Nanobody variants against an FMN-binding flavin reductase domain protein

A glutamate on one of the target's helices offers a binder two handles: its charged side chain and its backbone. The target is an FMN-binding flavin reductase domain protein from the TACK group, possibly shown as a single domain, and the binder is a 126-residue nanobody. Every structure and outcome here is computed from models of the interface, and none is measured.

Target: MRKLPISFFHLLSYPKNSILVTSEDREGRANAMAAAWHTPLSVNPPSYGVAISPKRATYKLIVESGRFGINFLPFELLDSLHTCGRTSFNELGEEKIRRAGINPIRGEFGAYILQEAYVSFECSLEDIVKVGDHDLFIGEVRSLYLRGELRGNIIDVERVKPILYMGEDHYVTVDSRSLRRGRILQGIH

Starting nanobody: QVQLQESGGGLVMTGGSLRLSCAVSGRERGLMIIAWFRQAPGKEREFVSGMAWIVETTYSADSVKDRFTISRDKTKNTVYLQMNSLKPEDTAVYYCAAGRKAGLEYLSIEGAYDYWGQGTQVTVSS

Here is the predicted structure of the unmutated complex.
Amino acid sequence: MRKLPISFFHLLSYPKNSILVTSEDREGRANAMAAAWHTPLSVNPPSYGVAISPKRATYKLIVESGRFGINFLPFELLDSLHTCGRTSFNELGEEKIRRAGINPIRGEFGAYILQEAYVSFECSLEDIVKVGDHDLFIGEVRSLYLRGELRGNIIDVERVKPILYMGEDHYVTVDSRSLRRGRILQGIH
Amino acid sequence: QVQLQESGGGLVMTGGSLRLSCAVSGRERGLMIIAWFRQAPGKEREFVSGMAWIVETTYSADSVKDRFTISRDKTKNTVYLQMNSLKPEDTAVYYCAAGRKAGLEYLSIEGAYDYWGQGTQVTVSS
Repeated sequence: MRKLPISFFHLLSYPKNSILVTSEDREGRANAMAAAWHTPLSVNPPSYGVAISPKRATYKLIVESGRFGINFLPFELLDSLHTCGRTSFNELGEEKIRRAGINPIRGEFGAYILQEAYVSFECSLEDIVKVGDHDLFIGEVRSLYLRGELRGNIIDVERVKPILYMGEDHYVTVDSRSLRRGRILQGIH
Repeated sequence: QVQLQESGGGLVMTGGSLRLSCAVSGRERGLMIIAWFRQAPGKEREFVSGMAWIVETTYSADSVKDRFTISRDKTKNTVYLQMNSLKPEDTAVYYCAAGRKAGLEYLSIEGAYDYWGQGTQVTVSS
């Protein structure tokens, strides 16, 4: 066992699901930002959190619109997600989405979601918690969309592979043959 | 549990300037919008100028956008309304209001505001 610099902590917490956070400017132009730092926060009320730096265009876009989308893309669209993560709406405007080859559409709540996502949901912005160089955006989930079929009540990883971020522009996915249902351990025999 | 205290009102001549202050205190977490509203005698309360609290993006009513500026001093936790080129029709009680709804679309909507100050009188004489 060896001690590492604290600055490595977030890199060694990967893999994590990488998603696209969708937002819009005052003129209704769509943006998408790659994010690995996100999580469900509550079931009731249904709440989702995303850590966003004030340096990102998405920060101001969400505060000004009051809404955002969360989009889970299949692994086949890795380069689309990566392109969104490495380009800026402040520089490219609508060209960012066009270059990434993704298609924003309006959900019923009025936020943008992505046609290519296997799961999307729309959030209303409810709170922002200051933390450090990223702030936690807390959204209430207003809608939930699925493309495809579930396996029971969960995503069917035989049919759709997630994008899992490893850090330093590296990504992996899952082998569906590794899917296991957990068991409570019991005595031998 | 946000508290708002307005100050800076008074009597001013046409063409003059005033700066209103709104001191913000209490539990500010979740605060998303802040604005100035005004109510002239015999009229309904109307939006003047507002700000998205976190990013300080501003929006002002067309009737005042060239003359009034809303701003924030984070160190004093105070919001200002700088009123220039004042006209008699600017005479009103000015209210500071704050709300938890996120989005610029709510800045001008009176019902989106959860907390209100007591108001400060501005009188513009001819």

Numbering runs sequentially along each chain and follows no antibody scheme. The glutamate is target E64, which meets binder T57 in CDR2 and L104 in CDR3. Binder V55 lies against target Y59, K60 and V63 on the same helix. Along a target strand, binder M32 and A102 touch L125, and binder R29 forms a salt bridge with D127. All replacements are in the binder. Each variant is built from and compared with the reference, the best design so far, which is initially the starting nanobody.

1. A52 in CDR2 has no lasting contact with the target. What does A52G do? Prediction: The variant ranks worse and is dropped. G52 makes no contact either, while binder I54 gains target V63 and binder L104 loses target R26. Glycine may loosen the loop, though these shifts do not clearly explain the result.

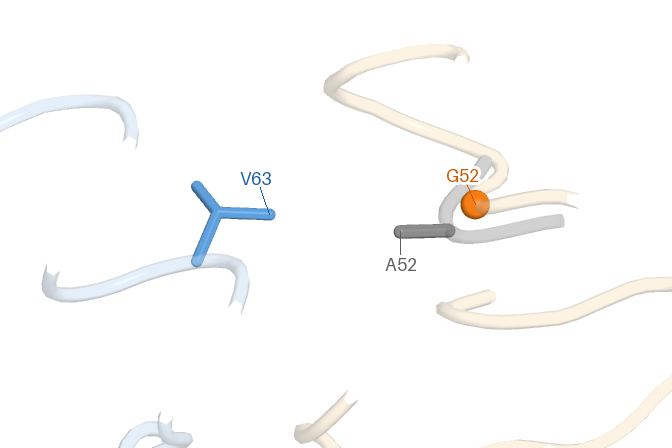
A52G near target V63, with the old side chain in gray, the new one in orange and target residues in blue. Dashes in these pictures mark polar contacts in a single prediction; a bond that most other predictions lack is treated as absent in the text.

2. M32 in CDR1 rests on target L125 and D127, and G103 in CDR3 grazes target V63 through G66. How do M32A and G103S fare together? Prediction: The pair comes out far behind, with no reliable bound arrangement, and the reference stays. Alanine may leave a gap at the strand, or serine may crowd the end of the helix, but the two effects cannot be separated.

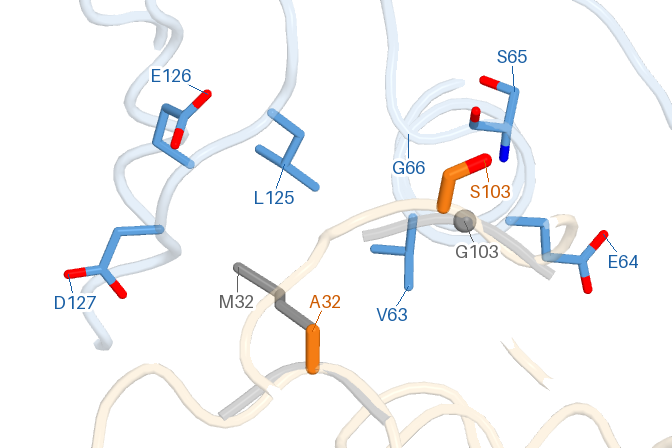
G103S and M32A laid onto the earlier design's pose, with target V63 through G66 and L125 through D127.

3. With M32 still against target L125 and D127, what follows from M32F alone? Prediction: It ranks better and becomes the reference. F32 keeps those neighbors and adds target E126 and I128. In this background, the flat ring probably covers more of the strand's nonpolar surface.

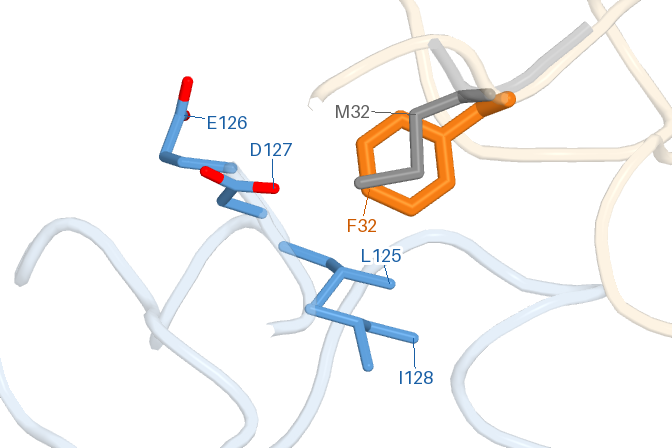
M32F beside target L125, E126, D127 and I128.

4. In CDR2, A52 makes no regular contact, and I54 touches target Y59 and I128. What happens with A52F and I54F? Prediction: The pair is computed to be favorable and is carried forward. F52 reaches target V63 and E64, and F54 lies against target I128 and K130. The salt bridge from binder E105 to target R67 disappears. Added nonpolar contact with helix and strand plausibly outweighs that loss, although neither ring can be credited alone.

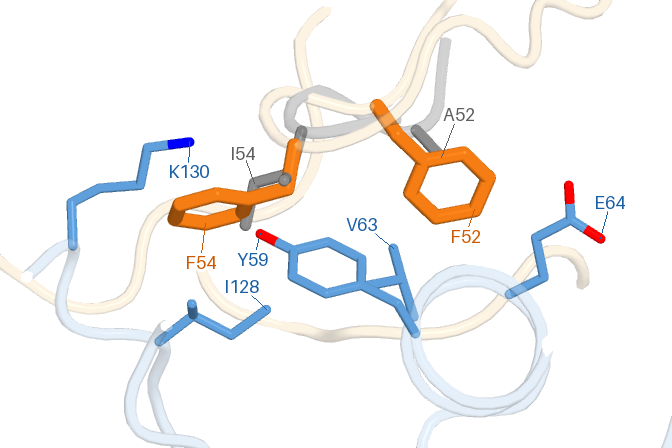
I54F and A52F with target Y59, V63, E64, I128 and K130.

5. R100 and E110 in CDR3 both lack a persistent target partner. What is the effect of R100K with E110R? Prediction: The variant ranks about level, and the reference is kept. Neither new side chain engages the target, which may be why the added positive charge matters little.

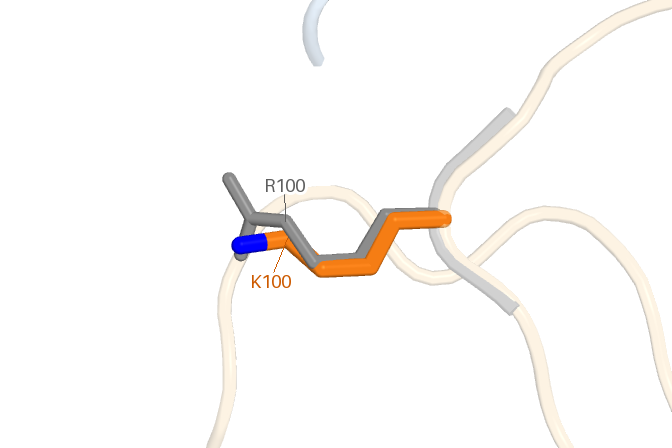
R100K, with no target residue close enough to be drawn.

6. What does R100K do alone, given that R100 does not engage the target? Prediction: The ranking is essentially unchanged, so the replacement is not adopted. Lysine preserves the positive charge and likewise finds no partner.

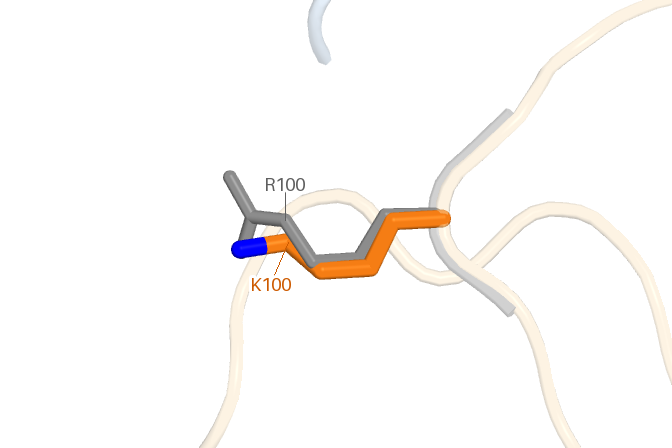
Close-up of R100K, without any target residue near enough to show.

7. And what of E110R alone, where the glutamate has no regular target contact? Prediction: This variant also ties with the reference, which stays. R110 remains unengaged. The two single replacements suggest that the neutral result of variant 5 does not conceal opposing effects.

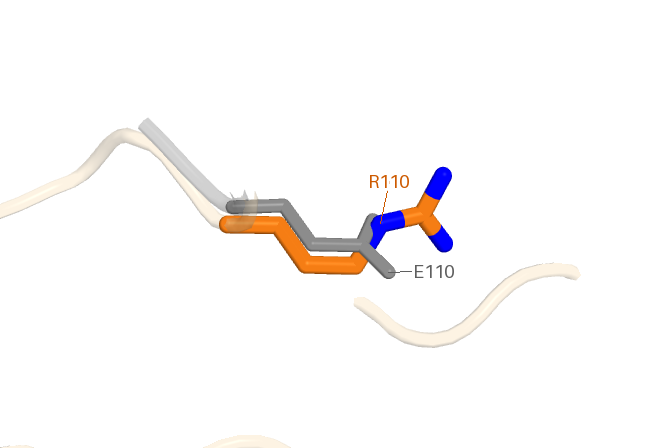
E110R, with no target residue in drawing range.

8. L104 in CDR3 leans on target R26, and its backbone hydrogen-bonds to that of target E64. How does L104Q compare? Prediction: It comes out about even and is not kept. Q104 preserves both interactions and adds a hydrogen bond to R26. A new hydrogen bond need not be a net gain, since polar groups must give up water to form it.

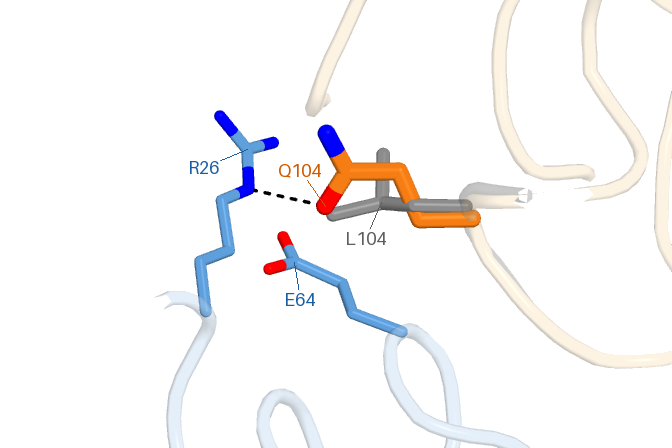
L104Q with target R26 and E64.

9. F32 spans target L125 through I128, F52 covers target V63 and E64, and G103 makes a backbone hydrogen bond with V63. What do F32L, F52L and G103S do together? Prediction: They are expected to hurt, and the reference holds. L32 retains only I128, while L52 still meets V63 and E64. S103 touches target S65 but lacks the bond to V63. Reduced strand coverage and the missing backbone bond are both plausible causes.

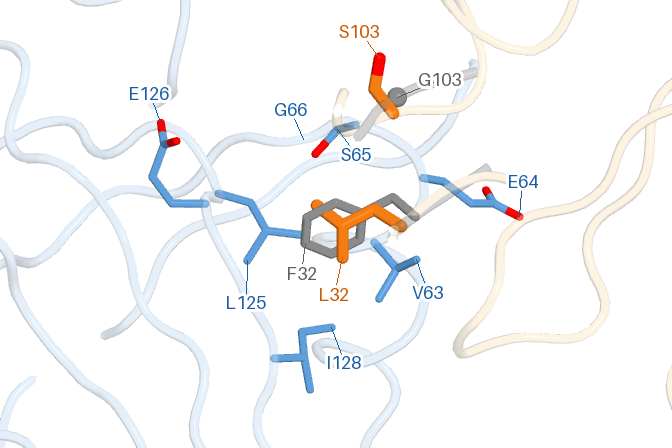
F32L and G103S with target V63 through G66, L125, E126 and I128.

10. F32 lies along target L125 through I128, and T57 in CDR2 touches and hydrogen-bonds to target E64. How does F32W with T57N rank? Prediction: It ranks far worse and is discarded. W32 has no stable hold on the target, and binder L31 instead contacts L125 and I128 and makes a backbone hydrogen bond to D127. N57 touches target K60 and loses E64. Tryptophan may be too bulky to sit here, forcing CDR1 to shift, but the lost bond to E64 could matter as well.

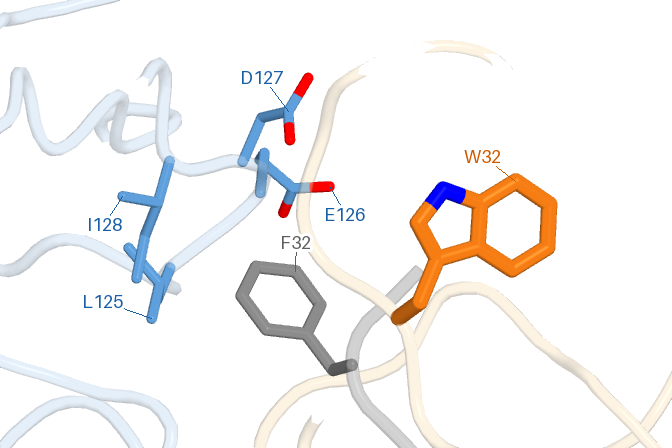
F32W with target L125 through I128.

11. E28 in CDR1 and R100 in CDR3 have no lasting target contacts, while F32 covers target L125 through I128. What comes of E28K, F32M and R100K? Prediction: The variant comes out ahead and becomes the reference. The restored M32 touches L125, E126 and D127, and neither lysine engages the target, so the contacts do not explain the gain. R100K was neutral alone, which points toward the other replacements or the combination. K28 might suit the acidic E126 and D127 at a distance, or methionine might fit better now that CDR2 has changed.

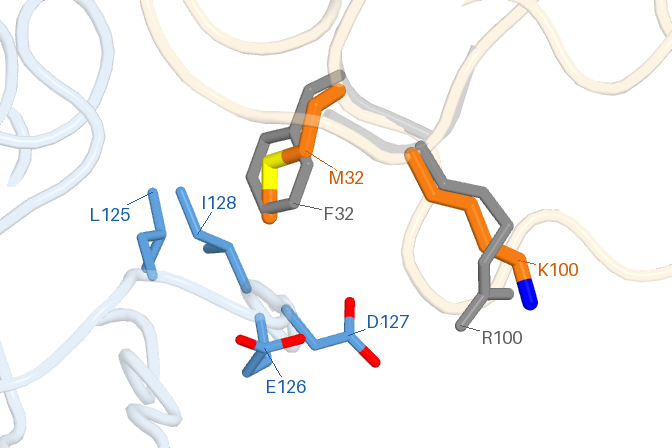
F32M and R100K, with target L125 through I128.

12. T57 rests against target E64 and hydrogen-bonds to it. What does T57H change? Prediction: The replacement is computed to be unfavorable and is dropped. H57 keeps both interactions, and binder R29 gains packing against target D127, so no lost contact accounts for the result. Threonine's compact hydroxyl side chain may meet the glutamate with better geometry.

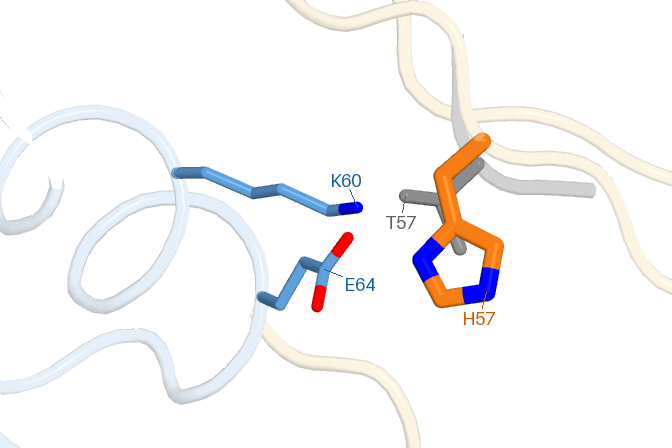
T57H with target K60 and E64.

13. F52 sits on target V63 and E64, A102 touches target L125, and G103 skims target V63 through G66. How do F52T, A102I and G103L fare? Prediction: The variant falls far behind, and the reference stands. The model cannot place this nanobody with confidence. Losing the ring may uncover the helix, while larger CDR3 side chains may obstruct a close approach. Every variant that replaces G103 ranks worse, but each also carries other replacements.

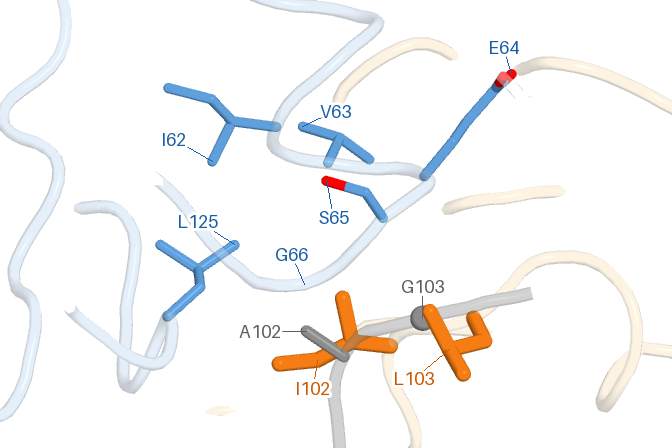
A102I and G103L with target I62 through G66 and L125.

14. F54 touches target I128 and K130, T57 hydrogen-bonds to target E64, and L104 meets target R26 and the E64 backbone. What is the result of F54D, T57I and L104K? Prediction: Together they rank worse and are not adopted. D54 keeps I128 and forms a salt bridge with K130. I57 touches target K60 and E64 without a hydrogen bond, although the binder's own Y59 now makes one to E64. K104 keeps the backbone bond, packs against R26 and E64, and hydrogen-bonds to the R26 backbone. These new polar contacts may not repay the loss of the ring and of threonine's hydroxyl.

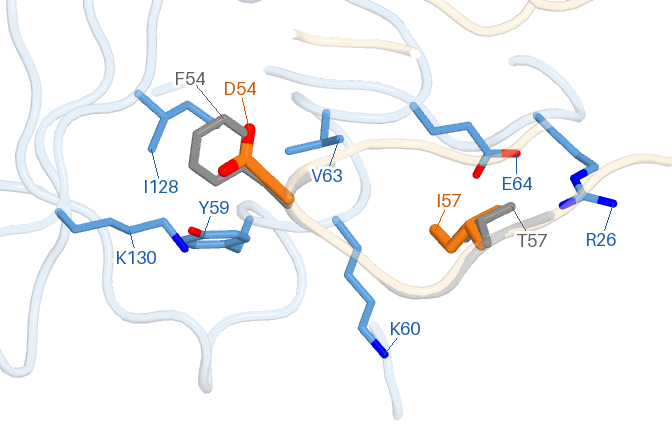
F54D and T57I with target R26, Y59, K60, V63, E64, I128 and K130.

15. F54 lies against target I128 and K130. What does F54M do alone? Prediction: It is expected to hurt, so phenylalanine stays. M54 has the same neighbors, which suggests that shape matters. A rigid ring may cover the isoleucine and the lysine's hydrocarbon stem better than a flexible chain does.

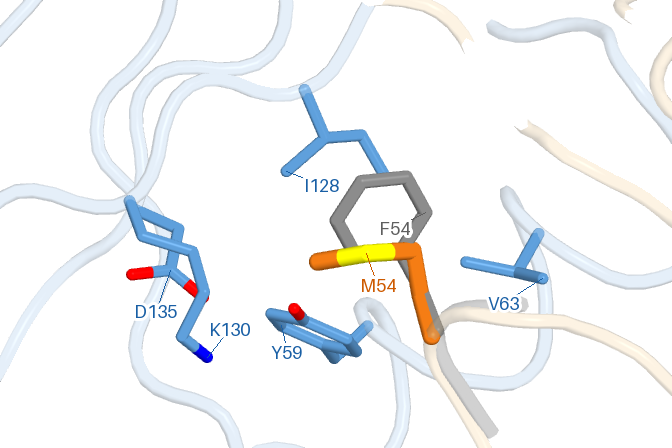
F54M with target Y59, V63, I128, K130 and D135.

The best design overall is variant 11, which carries E28K, A52F, I54F and R100K, with position 32 back at methionine. It ranks far better than the start, and its predicted interface is confident.

Final nanobody: QVQLQESGGGLVMTGGSLRLSCAVSGRKRGLMIIAWFRQAPGKEREFVSGMFWFVETTYSADSVKDRFTISRDKTKNTVYLQMNSLKPEDTAVYYCAAGKKAGLEYLSIEGAYDYWGQGTQVTVSS

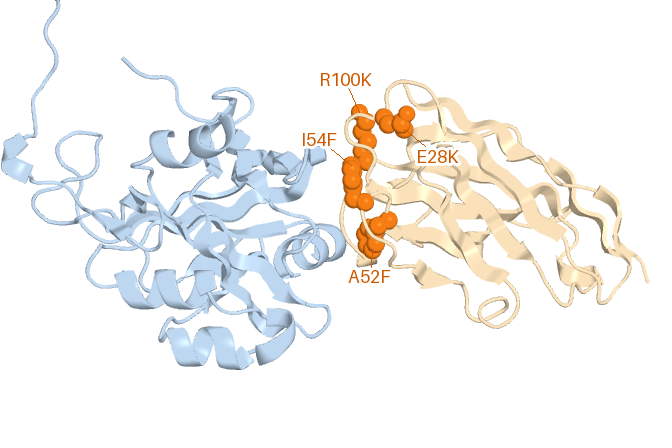
The final complex, with the target in pale blue, the binder in pale orange and side chains that differ from the start as orange spheres.

Against this target, the predictions favor nonpolar coverage of both helix and strand. On the binder, that means phenylalanine at 52 over target V63 and E64, phenylalanine at 54 over target I128 and K130, and methionine or phenylalanine at 32 along target L125 through D127. The evidence is most direct at 54, where methionine alone ranks worse. Binder V55, never varied, adds contact with the helix.

The favored polar anchors are binder T57 and the backbone of binder 104, both bonded to target E64, with leucine and glutamine about equal at 104. Binder R29 and the G30 backbone hold target D127 in the final model, though neither is varied. Positions 100 and 110 tolerate the replacements tried, and K28 belongs to the best design without an established role.

The predictions argue against glycine at 52 and histidine at 57. Less certainly, because the replacements come in groups, they discourage alanine, leucine or tryptophan at 32, enlarging A102 or G103, and giving up the rings at 52 and 54 or the threonine at 57 for other polar or aliphatic side chains.